Designing a Nanobody Against Acylphosphatase

How does a binder grip a surface where greasy side chains, backbone groups and charges of both signs lie side by side? This site on an animal acylphosphatase poses that problem. Burying its nonpolar atoms is favorable, but any polar group stripped of water needs a new partner.

The target's sequence is: MANNEKLTTVDYEVFGRVQGVFFRKYTQAEGKKLGLVGWVQNTEQGTVRGQLQGPNCKIQAMKAWLKNKGSPKSRIDKAEFSNEKDIQKLVFEDFTVRK

The starting nanobody is: QLQLVESGGGLVQAGGSLRLSCTASGFALRMGWFRQGPGKEREFVASIMYGSDKIYYADSVKGRFTISRDNAKNTLYLQMNSLKSEDTAVYYCATGTKRDSNGRLSSNADYWGKGTRVTVSS

The two are predicted to dock like this:
């Protein structure tokens, strides 16, 4: 059975200068480009958090983007990932920006 | 650049069946079929989303056509039963991330195949 059929969900939180730099817009764009679903949100603590779902290889690519690239004017101090697990079905239909 | 190759079109008698295939060169979140009949606008037929049980059909084909996909092979299928003359069209495979307000693959899909011709004769 091909590895690309495995679906993964993961929660994330990104720390640094990540608000006010279009981070959510770029995160949504990259997620959609990779064919992922989920959401991204600014927190009251100045971080960006959300959930990602999709094929495992695309999830790992997105994790690398969140750790190392982000939006052009952002500074990423760290990215934390939690609750990473295999799932049988996607929960979300799109990649949304939450307020 | 994602490539889409359709196959399985041909000539079939009314009441008959055909199975269309579309192979994608890589991962696609949403895949679907559109068709364009003689002198008509291209129209939605069916779409399916990877990792979801959400499947959509145009009213004109509901109950007669079944869409499915083999994710390991990146291949989309359209089983067409009880074919009618009005099903005569070029059938296009399409992929994209955009959806319309109903959840269907958007008609502004990112990638399109060259199409496979289906002719239904009486």
């Amino acid at each position: 059975m091909a590895n690309n059929e495995k679906l993964t969900t993961v929660d994330y939180e990104v720390f640094g200068r990540v608000q006010g730099v279009f981070f959510r817009k770029y995160t949504q764009a990259e997620g959609k480009k990779l064919g992922l679903v989920g959401w991204v949100q600014n927190t009251e603590q100045g971080t960006v958090r959300g959930q990602l779902q999709g094929p495992n290889c695309k999830i790992q690519a997105m994790k690398a983007w969140l750790k190392n690239k982000g939006s052009p004017k952002s500074r990423i101090d760290k990215a934390e990932f939690s609750n990473e697990k295999d799932i049988q079905k996607l929960v979300f239909e799109d990649f949304t920006v939450r307020k | 650049q994602l490539q889409l190759v359709e196959s399985g079109g041909g000539l079939v008698q009314a009441g008959g069946s055909l199975r269309l295939s579309c192979t994608a060169s890589g991962f696609a979140l949403r895949m679907g079929w559109f068709r364009q009949g003689p002198g008509k606008e291209r129209e939605f037929v069916a779409s399916i989303m990877y990792g979801s049980d959400k499947i959509y059909y145009a009213d004109s084909v509901k109950g007669r056509f079944t869409i499915s996909r083999d994710n390991a092979k990146n291949t989309l299928y359209l089983q067409m039963n009880s074919l009618k003359s009005e099903d005569t069209a070029v059938y296009y495979c399409a992929t994209g991330t955009k959806r319309d307000s109903n959840g269907r693959l958007s008609s502004n899909a990112d990638y399109w195949g060259k199409g496979t011709r289906v002719t239904v004769s009486s």

Every structure and binding effect here is computed rather than measured. Residues are numbered sequentially along each chain, not by an antibody scheme. All edits are in the binder, and each mutant is made from and compared with the current lead, initially the starting nanobody.

Problem: What happens to affinity when L29V is introduced?

Solution: Predicted affinity falls. The binder's L29 rests against target G35 and V37, and the mutant cannot be placed reliably. Valine is also nonpolar but shorter, so it may lack the reach.

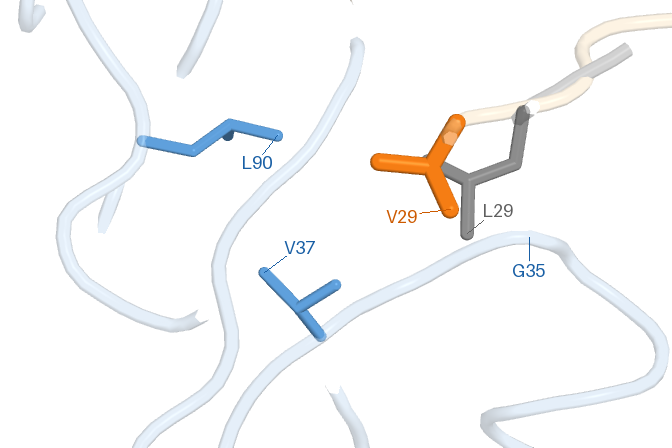
L29V beside target G35, V37 and L90, with the old side chain gray, the new one orange and target residues blue. These views use one predicted model apiece and draw its polar contacts as dashes; the text counts only contacts that most of the models share.

Problem: Is Y50D a gain-of-affinity edit?

Solution: No, it sharply reduces predicted affinity. The binder's Y50 lies against target L7 and P55 and hydrogen-bonds to the backbone of target N4. No dependable complex emerges with aspartate, whose charge probably suits those nonpolar neighbors poorly.

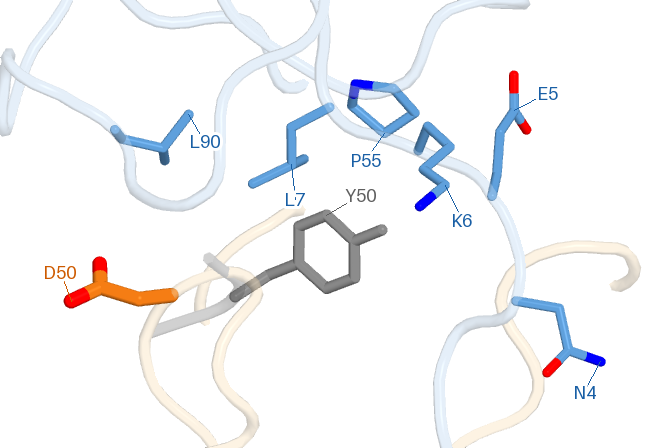
Y50D with target N4, L7 and P55.

Problem: Would you expect G51Y to make the binder stick better?

Solution: No, modelled binding worsens. The binder's G51 forms a backbone-to-backbone hydrogen bond with target L90. The mutant's placement is uncertain, but so close an approach may leave little room for a ring.

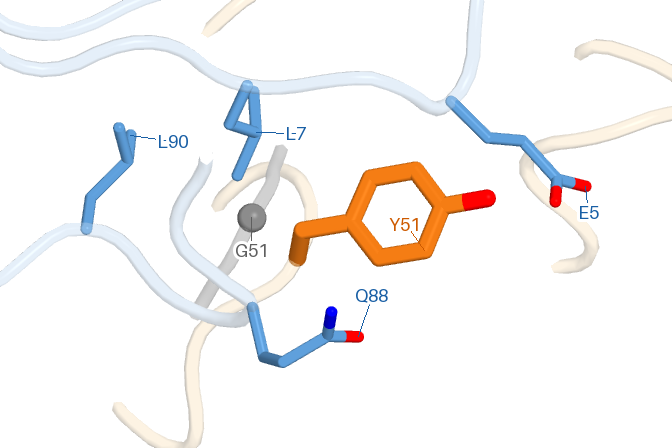
G51Y with target L7, Q88 and L90.

Problem: What does Y50N do to affinity?

Solution: Computed affinity drops, with no trustworthy binding geometry. Neutral asparagine costs less than aspartate, suggesting that losing the ring against target L7 and P55 hurts and that negative charge compounds the damage.

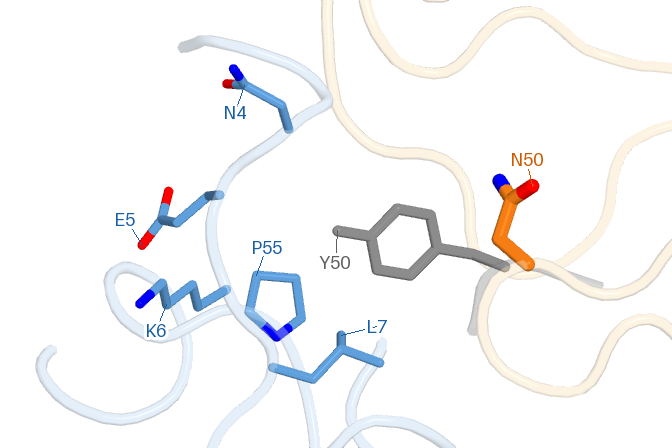
Y50N with target N4, L7 and P55.

Problem: Does R99G gain affinity?

Solution: No, the predicted loss is large. The binder's R99 only grazes target E93 and D94, and the mutant has no reliable placement. Such light contact does not explain the loss, though longer-range attraction to those acids may matter.

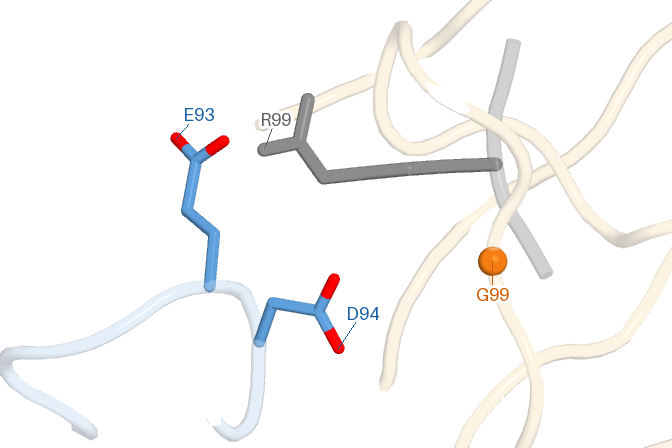
R99G with target E93 and D94.

Problem: In your view, does R99T tighten binding?

Solution: No, modelled binding is much worse, again without a settled geometry. Threonine lacks glycine's unusual flexibility, so the likelier common cause is removal of the long, positive side chain.

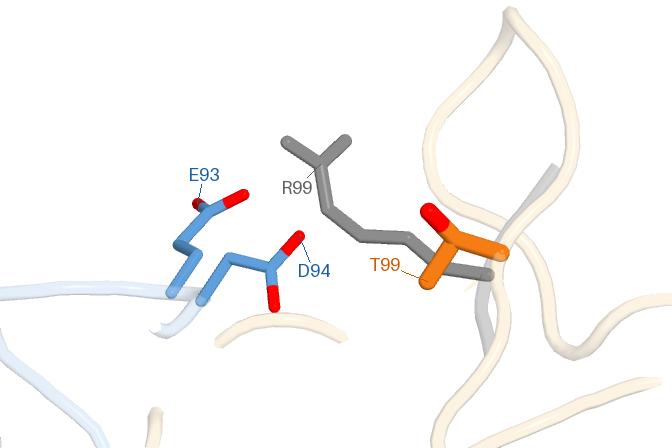
R99T with target E93 and D94.

Problem: How does affinity respond to G51W?

Solution: Predicted affinity falls steeply, and no convincing complex forms. Tryptophan is bulkier than tyrosine and fares worse, consistent with crowding where the binder's backbone meets target L90.

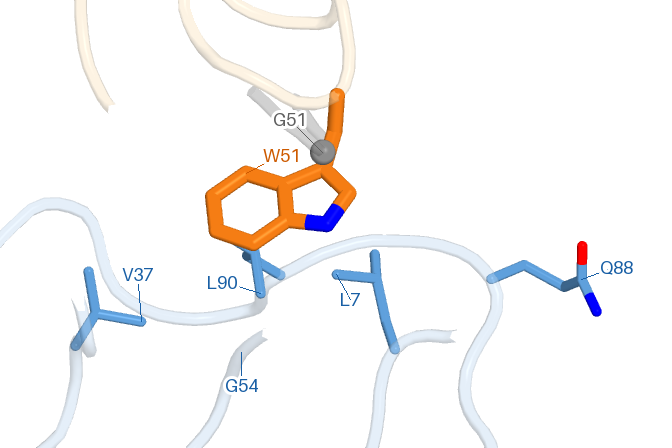
G51W laid onto the earlier design's pose, with target L7, V37 and L90.

Problem: Is T97Y an affinity-raising edit?

Solution: Yes, predicted affinity improves greatly, and this mutant becomes the current lead. Threonine merely brushes target K32. Tyrosine settles against target K32, G35, L36 and D94 and hydrogen-bonds to the backbones of target L36 and F95. It appears to meet both needs of a mixed surface, covering it with a ring while offering polar groups a hydroxyl partner.

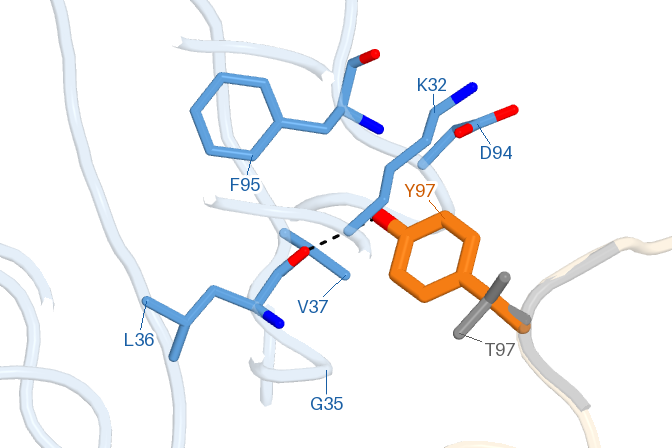
T97Y with target K32, G35, L36, D94 and F95.

Problem: Would G51F help this lead hold on better?

Solution: No, computed binding is far weaker, and the mutant's position is unresolved. Phenylalanine has no hydroxyl to bury, which points to bulk as the shared difficulty near target L90.

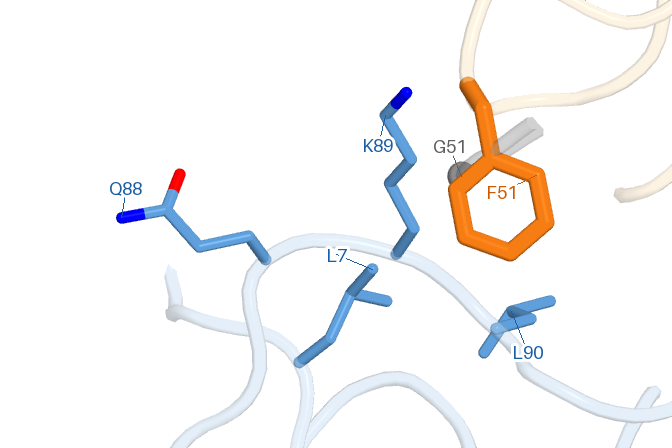
G51F laid onto the earlier design's pose, with target L7, K89 and L90.

Problem: What happens to affinity with K54T?

Solution: Predicted affinity holds about steady, and the current lead keeps lysine. The binder's K54 touches target E93 and forms a salt bridge with it, whereas threonine makes no lasting contact. The bridge may be worth little because pairing charges costs them some hydration.

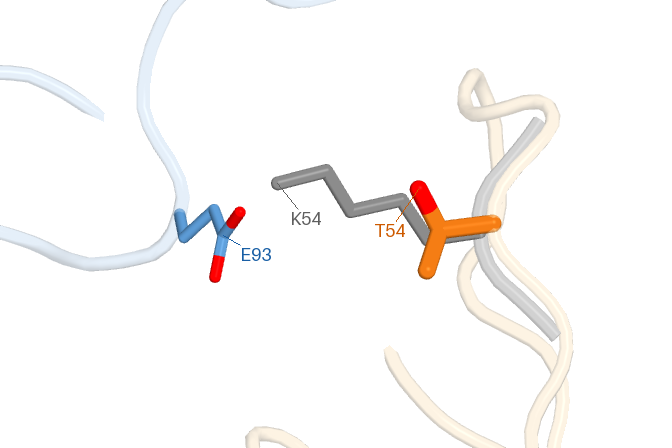
K54T with target E93.

Problem: Is F27H a gain-of-affinity edit?

Solution: Yes, predicted affinity improves, and F27H joins T97Y in the current lead. Histidine preserves phenylalanine's contacts with target G35, P55 and K58 and adds a hydrogen bond to the G35 backbone. The gain plausibly comes from keeping a flat ring while giving it polar nitrogens.

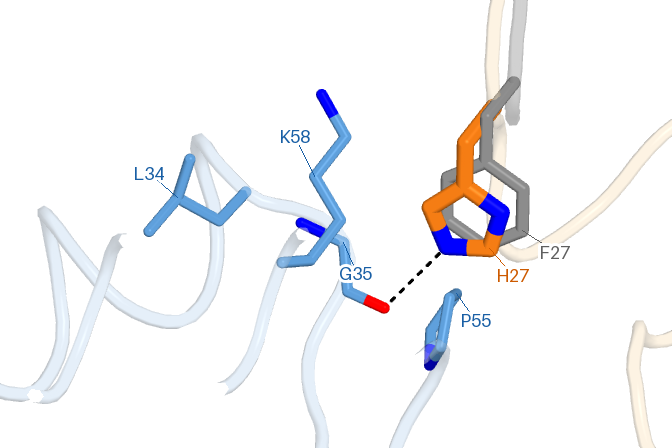
F27H with target G35, P55 and K58.

Problem: Do you think R30N makes the binder stick better?

Solution: No, modelled binding deteriorates badly. The binder's R30 hydrogen-bonds to the backbone of target E93, and the mutant cannot be positioned with confidence. Asparagine can donate hydrogen bonds too, but may lack the necessary length or charge.

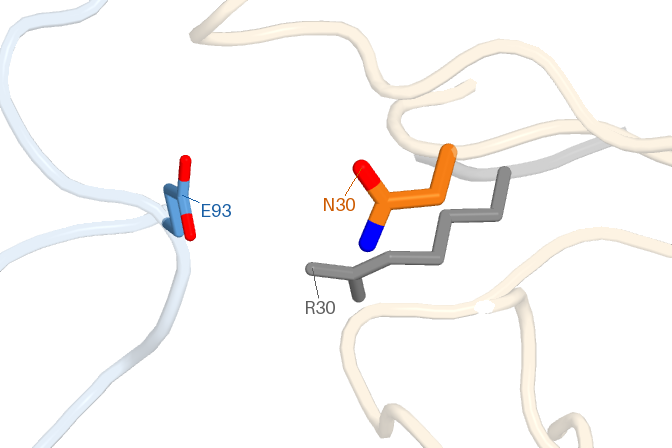
R30N with target E93.

Problem: Where does affinity go with M49W?

Solution: Computed affinity falls sharply. Tryptophan touches target E93 as methionine does, but the binder's K54 no longer rests against that residue. Since K54T changes little, this loss hardly explains the result. The rigid ring may simply fit less well than a flexible chain.

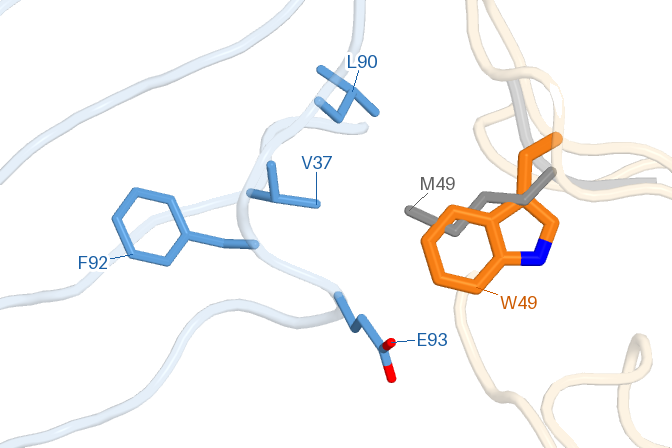
M49W with target V37, L90, F92 and E93.

Problem: Does Y97D raise affinity?

Solution: No, it greatly reduces predicted affinity. Aspartate keeps contact with target K32 and forms a salt bridge to it, but gives up tyrosine's other contacts and backbone hydrogen bonds. The charge pair apparently cannot replace them.

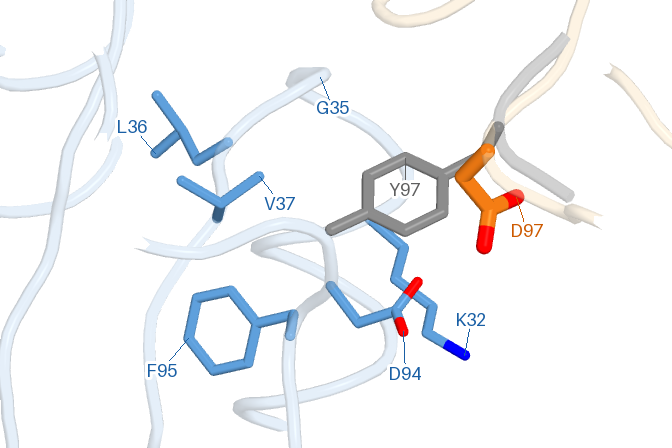
Y97D with target K32, L36, D94 and F95.

Problem: Would you expect tighter binding from G51Y now that the binder carries H27 and Y97?

Solution: No, modelled binding weakens. The new tyrosine retains the backbone hydrogen bond with target L90 and lies against target L7, P55 and L90. However, the binder's H27 loses its hydrogen bond to target G35 and its packing against G35 and P55. Accommodating the ring seems to shift the binder, so a local gain carries a cost elsewhere.

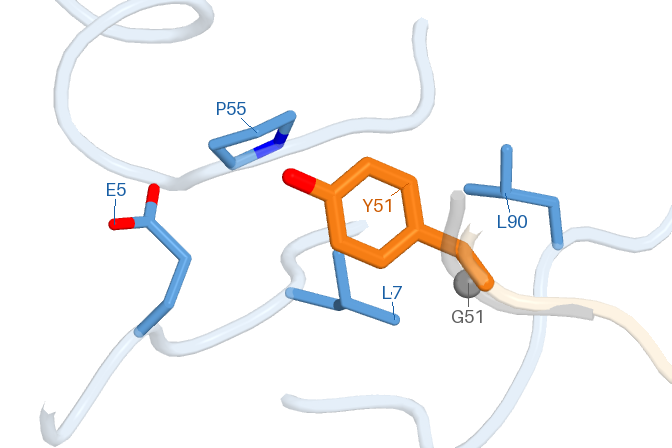
G51Y with target L7, P55 and L90.

Problem: What happens to affinity when R30H is introduced?

Solution: Predicted affinity drops steeply, leaving no dependable complex. Like asparagine, histidine is shorter than arginine and usually neutral, supporting the idea that reach or charge matters near target E93.

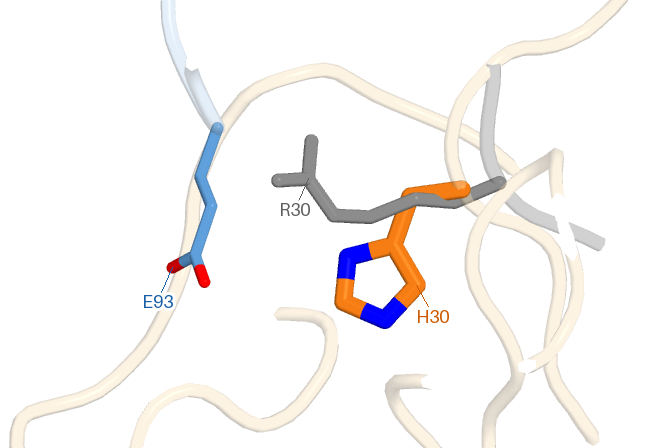
R30H with target E93.

Problem: Is Y97N an edit that gains affinity?

Solution: No, computed affinity is far lower. Asparagine touches target K32 and hydrogen-bonds to its backbone, but the bonds to target L36 and F95 vanish along with the broader packing. As with aspartate, a short polar group seems unable to span this patch.

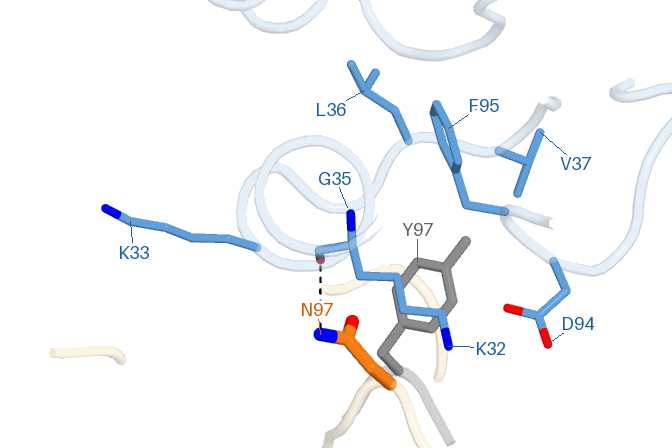
Y97N with target K32, L36, D94 and F95.

The best design overall is F27H+T97Y, predicted to bind far better than the starting nanobody, with a confidently modelled interface.

Its sequence is: QLQLVESGGGLVQAGGSLRLSCTASGHALRMGWFRQGPGKEREFVASIMYGSDKIYYADSVKGRFTISRDNAKNTLYLQMNSLKSEDTAVYYCATGYKRDSNGRLSSNADYWGKGTRVTVSS

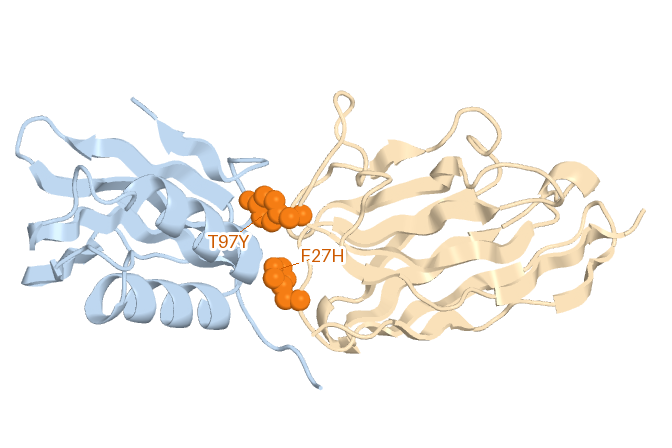
The whole final complex, with the target pale blue, the binder pale orange and the side chains that differ from the start as orange spheres.

What, then, does this target want? The predictions favor rings that cover surface while hydrogen-bonding to the target's backbone: tyrosine at binder position 97, reaching target L36 and F95, and histidine at 27, reaching target G35. They also favor nonpolar contact from the binder's L29 against target V37 and its Y50 against target L7 and P55. Near target E93 and D94, they prefer arginine at binder positions 30 and 99, and methionine over tryptophan at 49. Glycine suits binder position 51, where the backbones meet.

Salt bridges appear less decisive. Binder position 54 tolerates threonine, and the bridge from binder D53 to target K89 is untested. The predictions advise against aromatic bulk at binder position 51, short polar replacements for the tyrosines at 50 and 97, and shortening the side chains at 29, 30 or 99.